The target here is a beta-hydroxyacyl-ACP dehydratase from Dysosmobacter sp., and the sequence shown may be one domain of it. The binder is a minibinder of 66 residues. What follows treats binding as something computed: structures and outcomes alike come from a model, not from a measurement.

Target: MLLIDEVNELIPGQRITATFWVDPAREIFKGHCPGAPVLPGVYTMEATAQATDLVLMTKPAYADKVPLFLGINNVKFRKKILPGDTLEIHAELLSERAKKAIATCKCAVYTAGDLAAETGVTIAMR

Starting design: MRRIRGNVENLRAMTRAQMRRGARRVARAMLRLVILYEGSVEAARRVAVEVELTDARGRSIRDRAN

A model of the two together, with the target as the first chain:
Amino acid sequence: MLLIDEVNELIPGQRITATFWVDPAREIFKGHCPGAPVLPGVYTMEATAQATDLVLMTKPAYADKVPLFLGINNVKFRKKILPGDTLEIHAELLSERAKKAIATCKCAVYTAGDLAAETGVTIAMR
Amino acid sequence: MRRIRGNVENLRAMTRAQMRRGARRVARAMLRLVILYEGSVEAARRVAVEVELTDARGRSIRDRAN
């Protein structure tokens, strides 16, 4: 499921700022969600992974490679994310093992100017 | 039709040819991302991919994928 709606800034191989609008009509919230549903944290993490993929996929050396999710670390959820929220997703390259084509980004997610989540995302380019 | 737009910045001045190649590369990468997460080329046809690349001198070029 593509989560990223816009790439607001991209410096290939360095950093990205992207937008994920948490559309209340998404299948994530379909079915019986009576009360006050929240976005499950796995979707927030998936959005950071999609942003990280694009930082790496836009490098010339990785143009024909496929991103493989290797892991996520230091996950912190600081604020509930609700249907209708707009997420501002930041990913910045922290380290890259070019011979193995493995890289880690530091990611942060904001909504309404508040930090809602933080994580590290590790991707292998195959 | 759903649209994903990319605003790409390059921190260096680029030749016109470098800008064309860079914009094309990003547009293709974004389309590949769409295909990967929509699950098929057919599903990805519903997503328009547009890129604007701007170099350090403020010159811009646009490209599309899909």

The site posed a mixed chemical problem. One part was a strand, running through Val7 and Leu10, whose backbone could pair with a strand from a partner. It mixed greasy and charged side chains, with Asp5, Glu6 and Glu9 on one stretch and Arg15 and Arg26 close by. Beside it lay a helix offering Leu54, Met57 and Thr58, a largely nonpolar patch edged by Asp53. Beyond that, a loop from Lys59 to Val66 exposed backbone groups that needed polar partners.

The starting design answered with two elements. Its first strand (residues 2 to 10) paired with the target strand, and its first helix (residues 25 to 38) lay across the target's helix and loop. Each mutant below was made from the working design, meaning the best-ranked version up to that point.

### Mutant 1: R25D and R32A

Both swaps were on the binder's helix. Arg25 packed against the target's Pro60. Arg32 packed on Met57, and its side chain hydrogen-bonded to the backbone of Ala63 and Lys65.

By the model's reckoning, the R25D and R32A variant was a far weaker binder than the working design, which stayed as it was. The model settled on no trustworthy pose, so new contacts could not be read. A likely factor is that alanine is too short and nonpolar to replace Arg32's hydrogen bonds, though the pair leaves the blame shared.

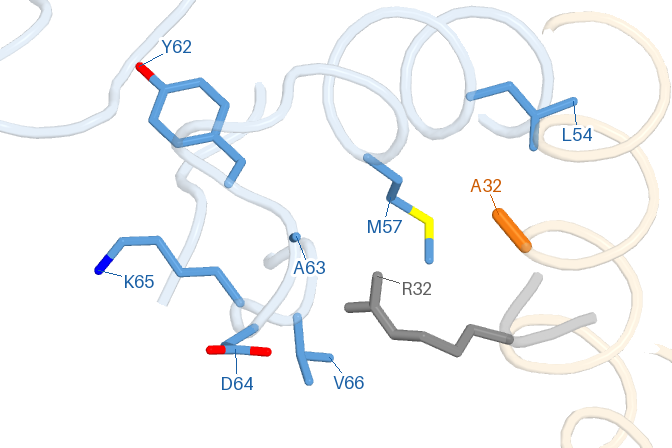
Close-up of R32A, with the old side chain in gray, the new one in orange and target residues including Met57, Ala63 and Lys65 in blue. These views use one predicted model apiece and draw its polar contacts as dashes; a bond that most other predictions lack is treated as absent in the text.

### Mutant 2: N7S and E9A

These swaps sat on the binder's strand. Asn7 made backbone hydrogen bonds with the target's Val7 and Leu10. Glu9 made one with Leu10, while its side chain lay close to the target's Glu9, another negative charge.

On this prediction, N7S and E9A together would make binding stronger, and both were carried forward. Ser7 and Ala9 kept all those backbone bonds. Elsewhere, the binder's Ile4 gained packing on Asp5, and Arg2 lost a side-chain hydrogen bond to the backbone of Leu2. Removing the clash of like charges at Glu9 probably helped, but the two swaps were not separated.

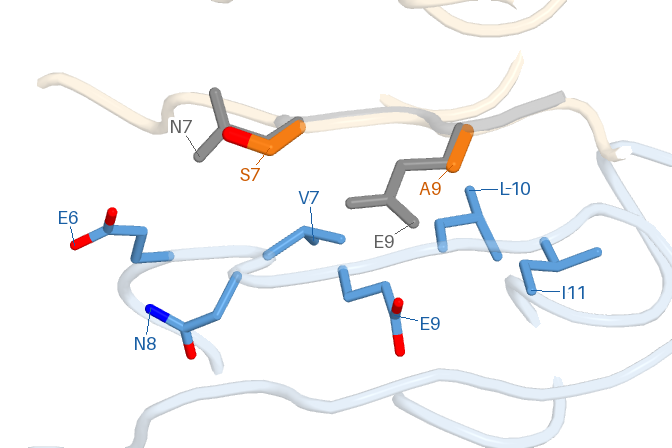
Close-up of N7S and E9A beside the target's Val7, Glu9 and Leu10.

### Mutant 3: S7N and V8E

S7N restored the original residue at position 7, where Ser7 held backbone hydrogen bonds with Val7 and Leu10. Its neighbor Val8 packed on the target's Leu10 and Pro12.

Benchmarked against the working design, the S7N and V8E variant ranked far lower for predicted binding, and neither swap was kept. Asn7 held only the bond with Leu10, and Glu8 touched only Pro12. Ala9 lost its backbone bond and Leu11 its packing on Ile11, although Met30 gained Val7 and Leu33 gained Leu54. A charged glutamate suits the nonpolar surface of Leu10 poorly, which may be the larger fault, but the pair cannot prove it.

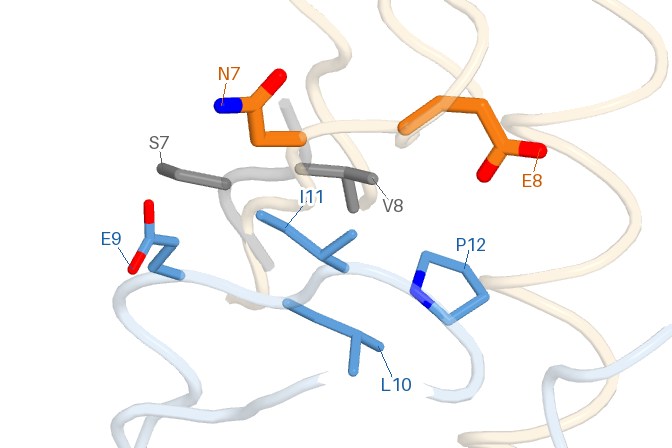
Close-up of S7N and V8E near the target's Leu10 and Pro12, with the old binder laid onto the new pose.

### Mutant 4: G6V

Gly6, on the binder's strand, only grazed the target's Val7, having no side chain to offer.

The short version for G6V: likely better binding. The swap joined the working design. Val6 now packed on Val7, and Val26 on the helix gained contact with Leu10. In exchange, Ile4 lost Asp5 and Val34 lost most of its hold on Leu2. The probable gain was simple: a nonpolar side chain meeting a nonpolar neighbor.

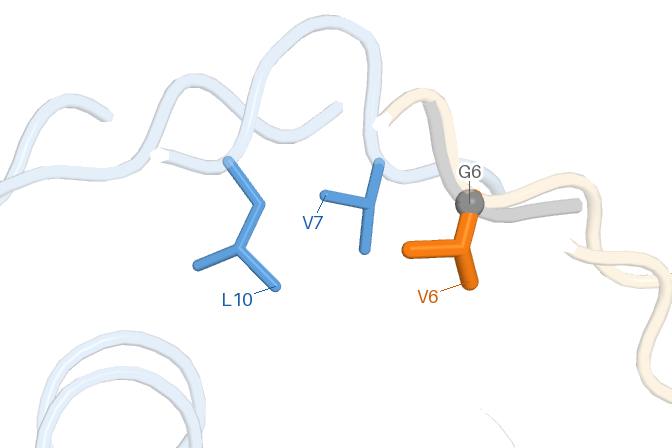
Close-up of G6V beside the target's Val7 and Leu10.

### Mutant 5: V6F and R25F

This mutant placed an aromatic ring on each element. Val6 packed on the target's Val7, and Arg25 on Pro60.

By the model's reckoning, the V6F and R25F variant was a far weaker binder than the working design, which was left unchanged. No dependable pose emerged, so the contacts say nothing about the cause. Phenylalanine is much bulkier than valine and, unlike arginine, carries no charge; either change could have been at fault.

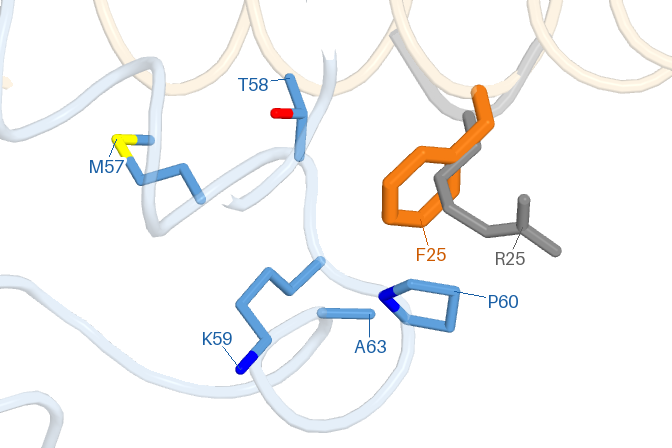
Close-up of R25F near the target's Thr58, Lys59 and Pro60.

### Mutant 6: S7R and A9R

Two arginines went onto the strand. Ser7 made backbone hydrogen bonds with Val7 and Leu10, and Ala9 made one with Leu10.

On this prediction, S7R and A9R together would make binding weaker, so neither was carried forward. Yet the backbone bonds survived, Arg7 packed on Asn8, and Arg9 formed a salt bridge with the target's Glu9, though close to the like-charged Arg15. Ile4 regained Asp5, and Arg28's side chain reached the backbone of Ala63. Val8 lost Leu10 and Val26 lost Thr58. The contacts do not settle which arginine was the problem.

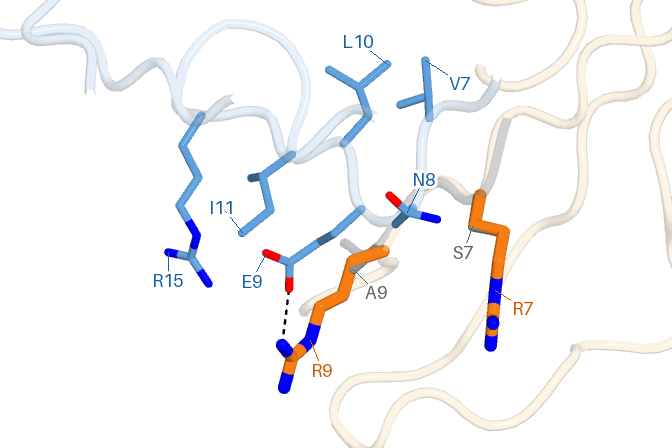
Close-up of S7R and A9R near the target's Asn8, Glu9 and Arg15.

### Mutant 7: M30H and V34D

Both positions were on the helix. Met30 packed on the target's Leu54, while Val34 had only a light touch on Leu2.

Benchmarked against the working design, the M30H and V34D variant ranked far lower for predicted binding, and the working design stood. The model gave no pose firm enough to interpret. Still, both swaps put polar or charged groups where nonpolar side chains had faced nonpolar residues, a plausible reason for the loss.

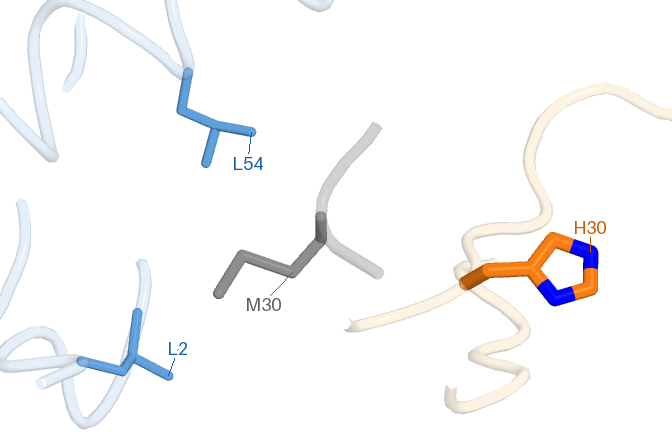
Close-up of M30H near the target's Leu2 and Leu54, with the variant laid onto the earlier design's pose.

### Mutant 8: V34A

This swap changed position 34 alone. Val34 made only that light contact with the target's Leu2.

The short version for V34A: likely much worse binding. Val34 was retained. Ala34 grazed Leu2 just as before, Leu33 gained Leu54, and Val8 lost Leu10. These changes do not account for so large a drop. Valine may matter within the binder itself, but the contacts cannot show that.

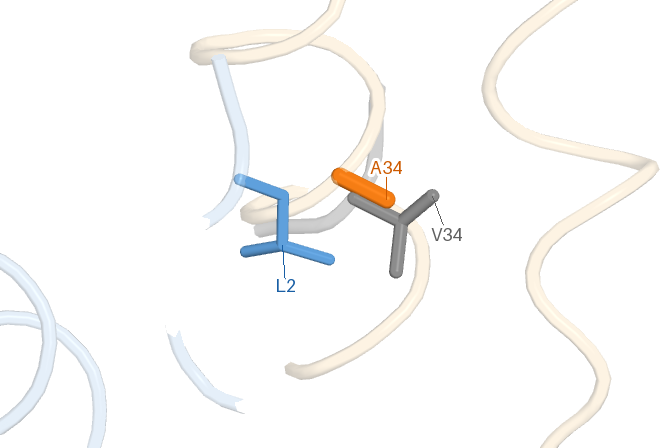
Close-up of V34A beside the target's Leu2.

### Mutant 9: R2I and L33M

Arg2, at the start of the strand, formed a salt bridge with the target's Asp5 and a side-chain hydrogen bond to the backbone of Ile4, with Arg26's like charge nearby. Leu33, on the helix, packed on Leu2, Asp53 and Met57.

By the model's reckoning, the R2I and L33M variant was a far weaker binder than the working design, and both original residues stayed. Ile2 made only light contacts, while Met33 packed on Gln50, Leu54 and Met57. The strand also changed its contacts: Arg3 gained a backbone hydrogen bond with Val7, and Ile4 packed on Val7 and Leu10, but Val6 lost Val7, Ser7 lost its backbone bond with Val7 and Val8 lost Leu10. Isoleucine cannot form Arg2's salt bridge, which probably contributed; the share due to L33M is unknown.

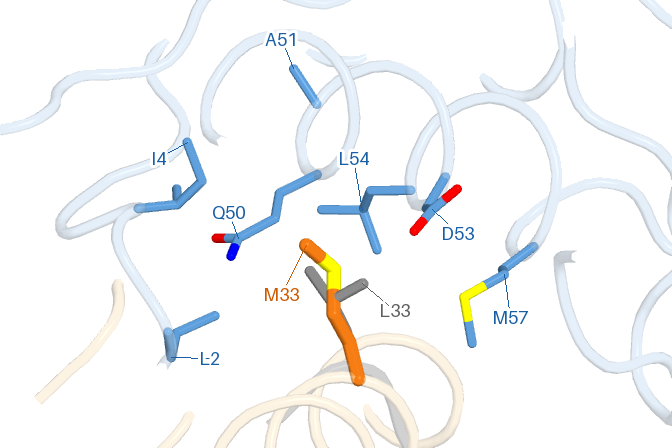
Close-up of L33M near the target's Leu2, Leu54 and Met57.

### Mutant 10: L11M and R32E

Leu11, in the loop after the strand, packed on the target's Ile11. Arg32 packed on Met57, with side-chain hydrogen bonds to the backbone of Ala63 and Lys65.

On this prediction, L11M and R32E together would make binding weaker, and neither was adopted. Met11 held no steady contact, Glu32 merely brushed Met57, and Val8 lost Leu10. The likeliest cost was the loss of Arg32's hydrogen bonds, which glutamate, with its opposite charge, did not replace.

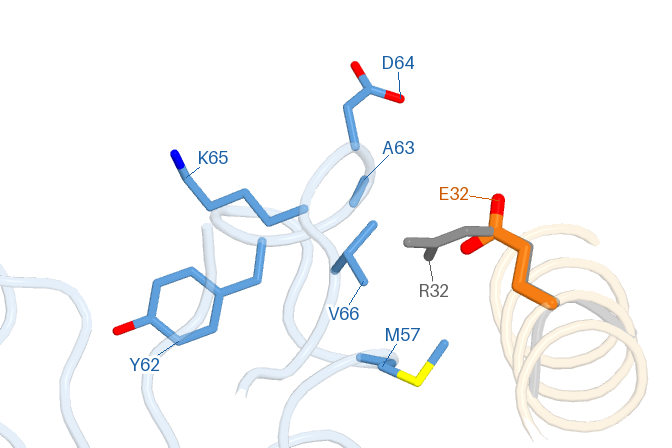
Close-up of R32E near the target's Met57, Ala63 and Lys65.

### Mutant 11: A29M

Ala29 sat on the helix against the target's Met57 and Thr58.

Benchmarked against the working design, the A29M variant ranked about equally for predicted binding, and the swap was not carried forward. Met29 packed on the same two residues, while nearby Val26 lost Thr58. The longer nonpolar side chain may have gained little beyond what it displaced.

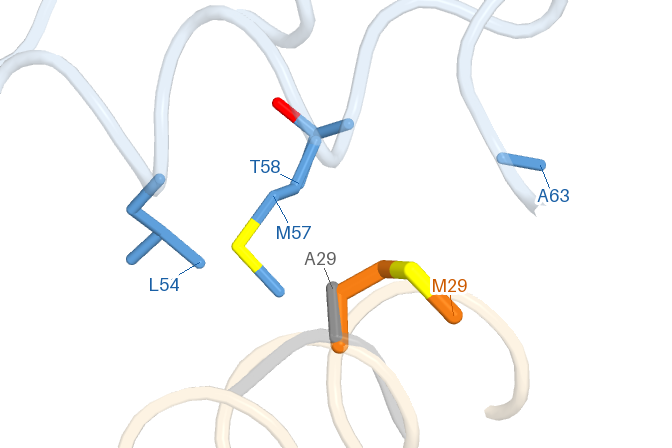
Close-up of A29M beside the target's Met57 and Thr58.

### Mutant 12: V6L

Val6 on the strand packed on the target's Val7. Leucine is equally nonpolar but one carbon larger.

The short version for V6L: likely worse binding. Val6 stayed. Leu6 still packed on Val7, but on the helix Met30 lost Leu54 and Leu33 lost Met57. The extra bulk may have disturbed the helix's fit, so greasiness alone was not enough here.

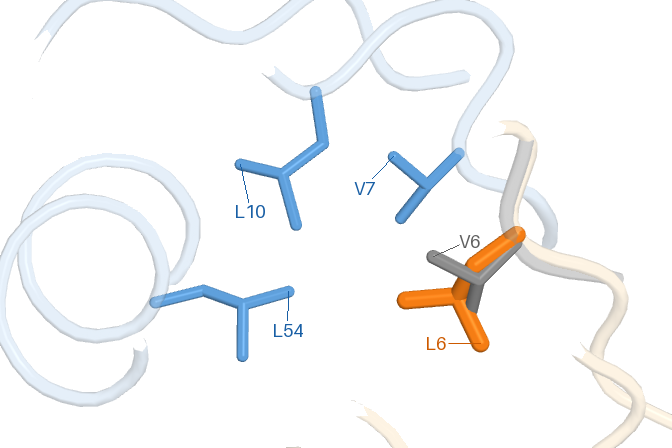
Close-up of V6L near the target's Val7, Leu10 and Leu54.

### Mutant 13: R25Y

Arg25, near the start of the helix, packed on the target's Pro60.

By the model's reckoning, the R25Y variant was a far weaker binder than the working design, which kept its arginine. The new contacts looked richer: Tyr25 packed on Thr58, Lys59, Pro60 and Ala63, and its side chain hydrogen-bonded to the backbone of Met57 and Lys59. They do not explain the drop, a reminder that more contacts need not mean a better predicted binder.

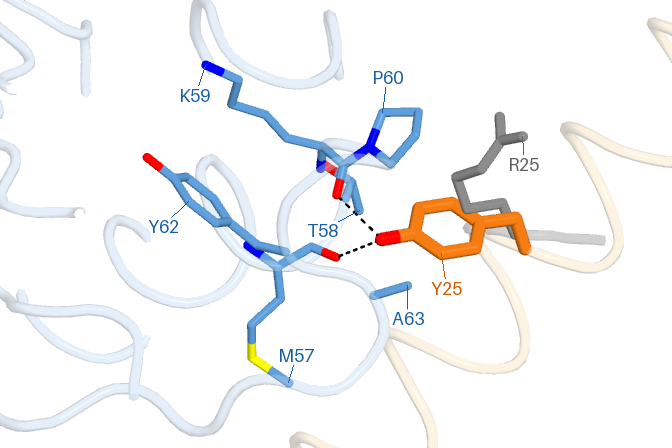
Close-up of R25Y near the target's Met57, Lys59 and Pro60.

### Mutant 14: V8T and R25N

Val8 on the strand packed on the target's Leu10 and Pro12; Arg25 on the helix packed on Pro60.

On this prediction, V8T and R25N together would make binding no different, or nearly so, and the working design was kept. Thr8 stayed on Leu10 and added a side-chain hydrogen bond to its backbone, but left Pro12. Asn25 held no steady contact, and Leu33 gained Leu54. Threonine resembles valine in size, and its new hydrogen bond may have offset the contacts lost.

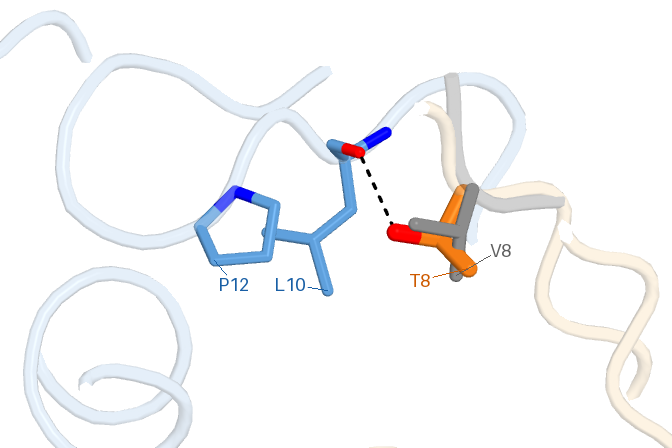
Close-up of V8T beside the target's Leu10 and Pro12.

### Mutant 15: A9R and N10E

Ala9 made a backbone hydrogen bond with the target's Leu10. Asn10, at the strand's end, had no steady contact.

Benchmarked against the working design, the A9R and N10E variant ranked higher for predicted binding, and both swaps were carried forward. Arg9 kept the backbone bond and formed a salt bridge with the target's Glu9, despite Arg15 nearby. Glu10 packed on Pro12, while Val8 lost Leu10. Opposite charges at Glu9 offer a likely reason, but A9R had also appeared in the weaker pair with S7R, so its benefit cannot be assumed in every setting.

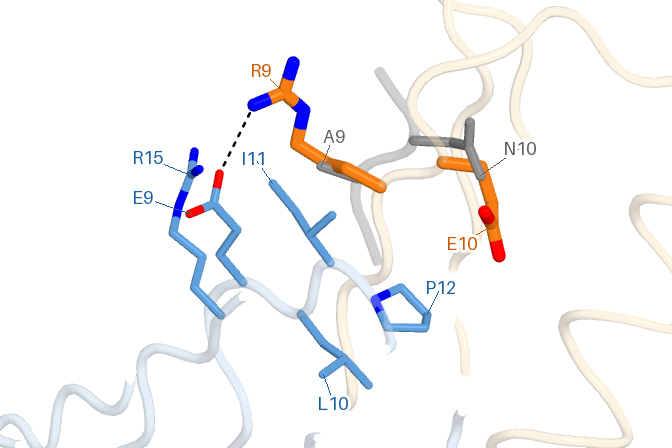
Close-up of A9R and N10E near the target's Glu9, Pro12 and Arg15.

### Mutant 16: A29G

Ala29 packed on the target's Met57 and Thr58. Glycine removed its side chain.

The short version for A29G: likely little or no change. The working design kept its alanine. Gly29 only skimmed Leu54, Met57 and Thr58, and Glu10 lost Pro12. Since alanine's side chain is itself small, there was probably little to lose.

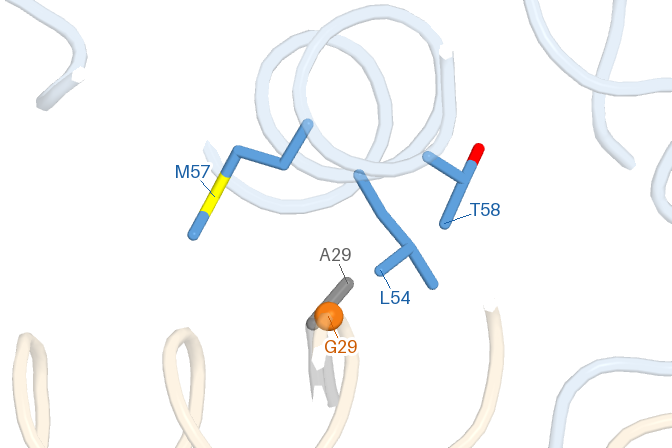
Close-up of A29G beside the target's Leu54, Met57 and Thr58.

### Mutant 17: V8M and E38M

Val8 now packed on the target's Pro12. Glu38, near the far end of the contacting helix, packed on Leu2, and its side chain hydrogen-bonded to that residue's backbone.

By the model's reckoning, the V8M and E38M variant was a far weaker binder than the working design, and neither swap was kept. Met8 still packed on Pro12, and Met38 on Leu2 but without the hydrogen bond. Val6 gained Leu10, Arg28 a salt bridge with Asp64, and Arg32 packing on Asp64. Against that, Glu10 lost Pro12, Val26 lost Thr58 and Met30 lost Leu2. Methionine's inability to replace Glu38's hydrogen bond may be part of the cause.

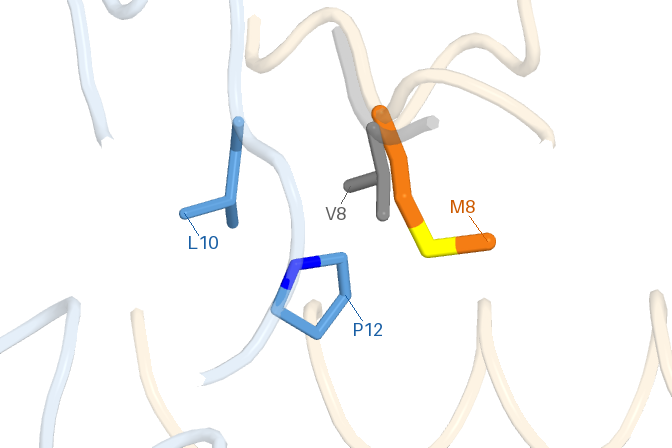
Close-up of V8M beside the target's Leu10 and Pro12.

### Mutant 18: L33I

Leu33, central on the helix, packed on the target's Leu2, Leu54 and Met57. Isoleucine has the same number of carbons, branched differently.

On this prediction, L33I would make binding much weaker, so Leu33 stayed. Ile33 packed on Asp53, Leu54 and Met57 but lost Leu2. Arg2 gained packing and a side-chain hydrogen bond at Leu2, and Ile4 gained Asp5, while Glu10 lost Pro12 and Met30 lost Leu2. With greasiness nearly unchanged, side-chain shape is the likelier issue.

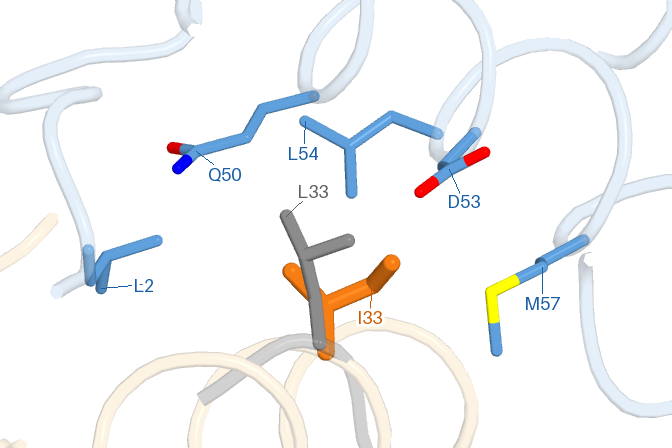
Close-up of L33I near the target's Leu2, Asp53, Leu54 and Met57.

### Mutant 19: V26A and M30Q

Both swaps were on the helix. Val26 packed on the target's Leu10 and Thr58, and Met30 on Leu2 and Leu54.

Benchmarked against the working design, the V26A and M30Q variant ranked far lower for predicted binding, and neither was adopted. Ala26 barely reached Leu10 and Thr58, and Gln30 made only slight contact with Val7 and Leu54. Less nonpolar surface against a greasy patch is a fitting explanation, though the two losses were not separated.

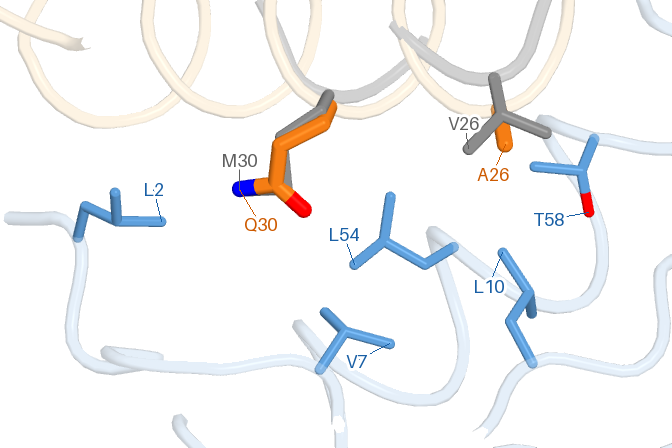
Close-up of V26A and M30Q near the target's Leu2, Leu10, Leu54 and Thr58.

### The best design

The overall best was the working design that emerged from the A9R and N10E mutant. Relative to the start it carried G6V, N7S, E9R and N10E, all on the strand, and it was predicted to bind far better.

Final design: MRRIRVSVRELRAMTRAQMRRGARRVARAMLRLVILYEGSVEAARRVAVEVELTDARGRSIRDRAN

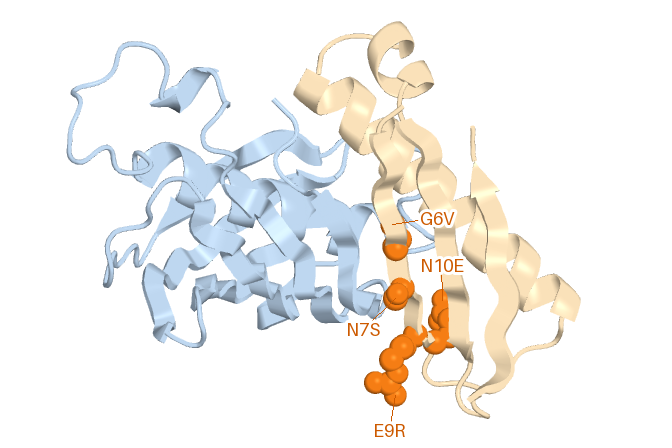
The whole final complex, with the target in pale blue, the binder in pale orange and the side chains that differ from the start as orange spheres.

### What this target wants from a binder

The predictions favor a strand that pairs with the target's Val7 and Leu10 through its backbone, with side chains chosen for their neighbors. Position 6 favored valine: glycine offered too little, leucine ranked worse, and phenylalanine ranked far worse in a pair. Position 7 did best with small serine, though its swaps always came in company. Position 8 appeared to suit valine, or threonine at little cost; glutamate and methionine appeared only in pairs that ranked far worse. At position 9, facing the target's Glu9, glutamate is probably best avoided. Arginine is promising there, as is glutamate at position 10, but their benefit was seen only together. Arg2, with its salt bridge to Asp5, looks worth keeping.

On the helix, Leu33 is the clearest requirement, since even isoleucine ranked far worse. Val34 also resisted change, for reasons the contacts do not reveal. Val26 and Met30 seem to need nonpolar side chains against Leu10, Thr58, Leu2 and Leu54. Position 29 tolerated glycine, alanine or methionine. Arg32 and Glu38 probably earn their places through side-chain hydrogen bonds to the target's backbone, at Ala63 and Lys65 and at Leu2. Position 25 disfavored tyrosine, while asparagine passed in a pair, so arginine remains the safer choice without being proven essential.

The broader lesson the predictions favor is to match charge with opposite charge, keep greasy positions greasy, and respect shape as well as polarity. A longer list of contacts is no guarantee of a better prediction.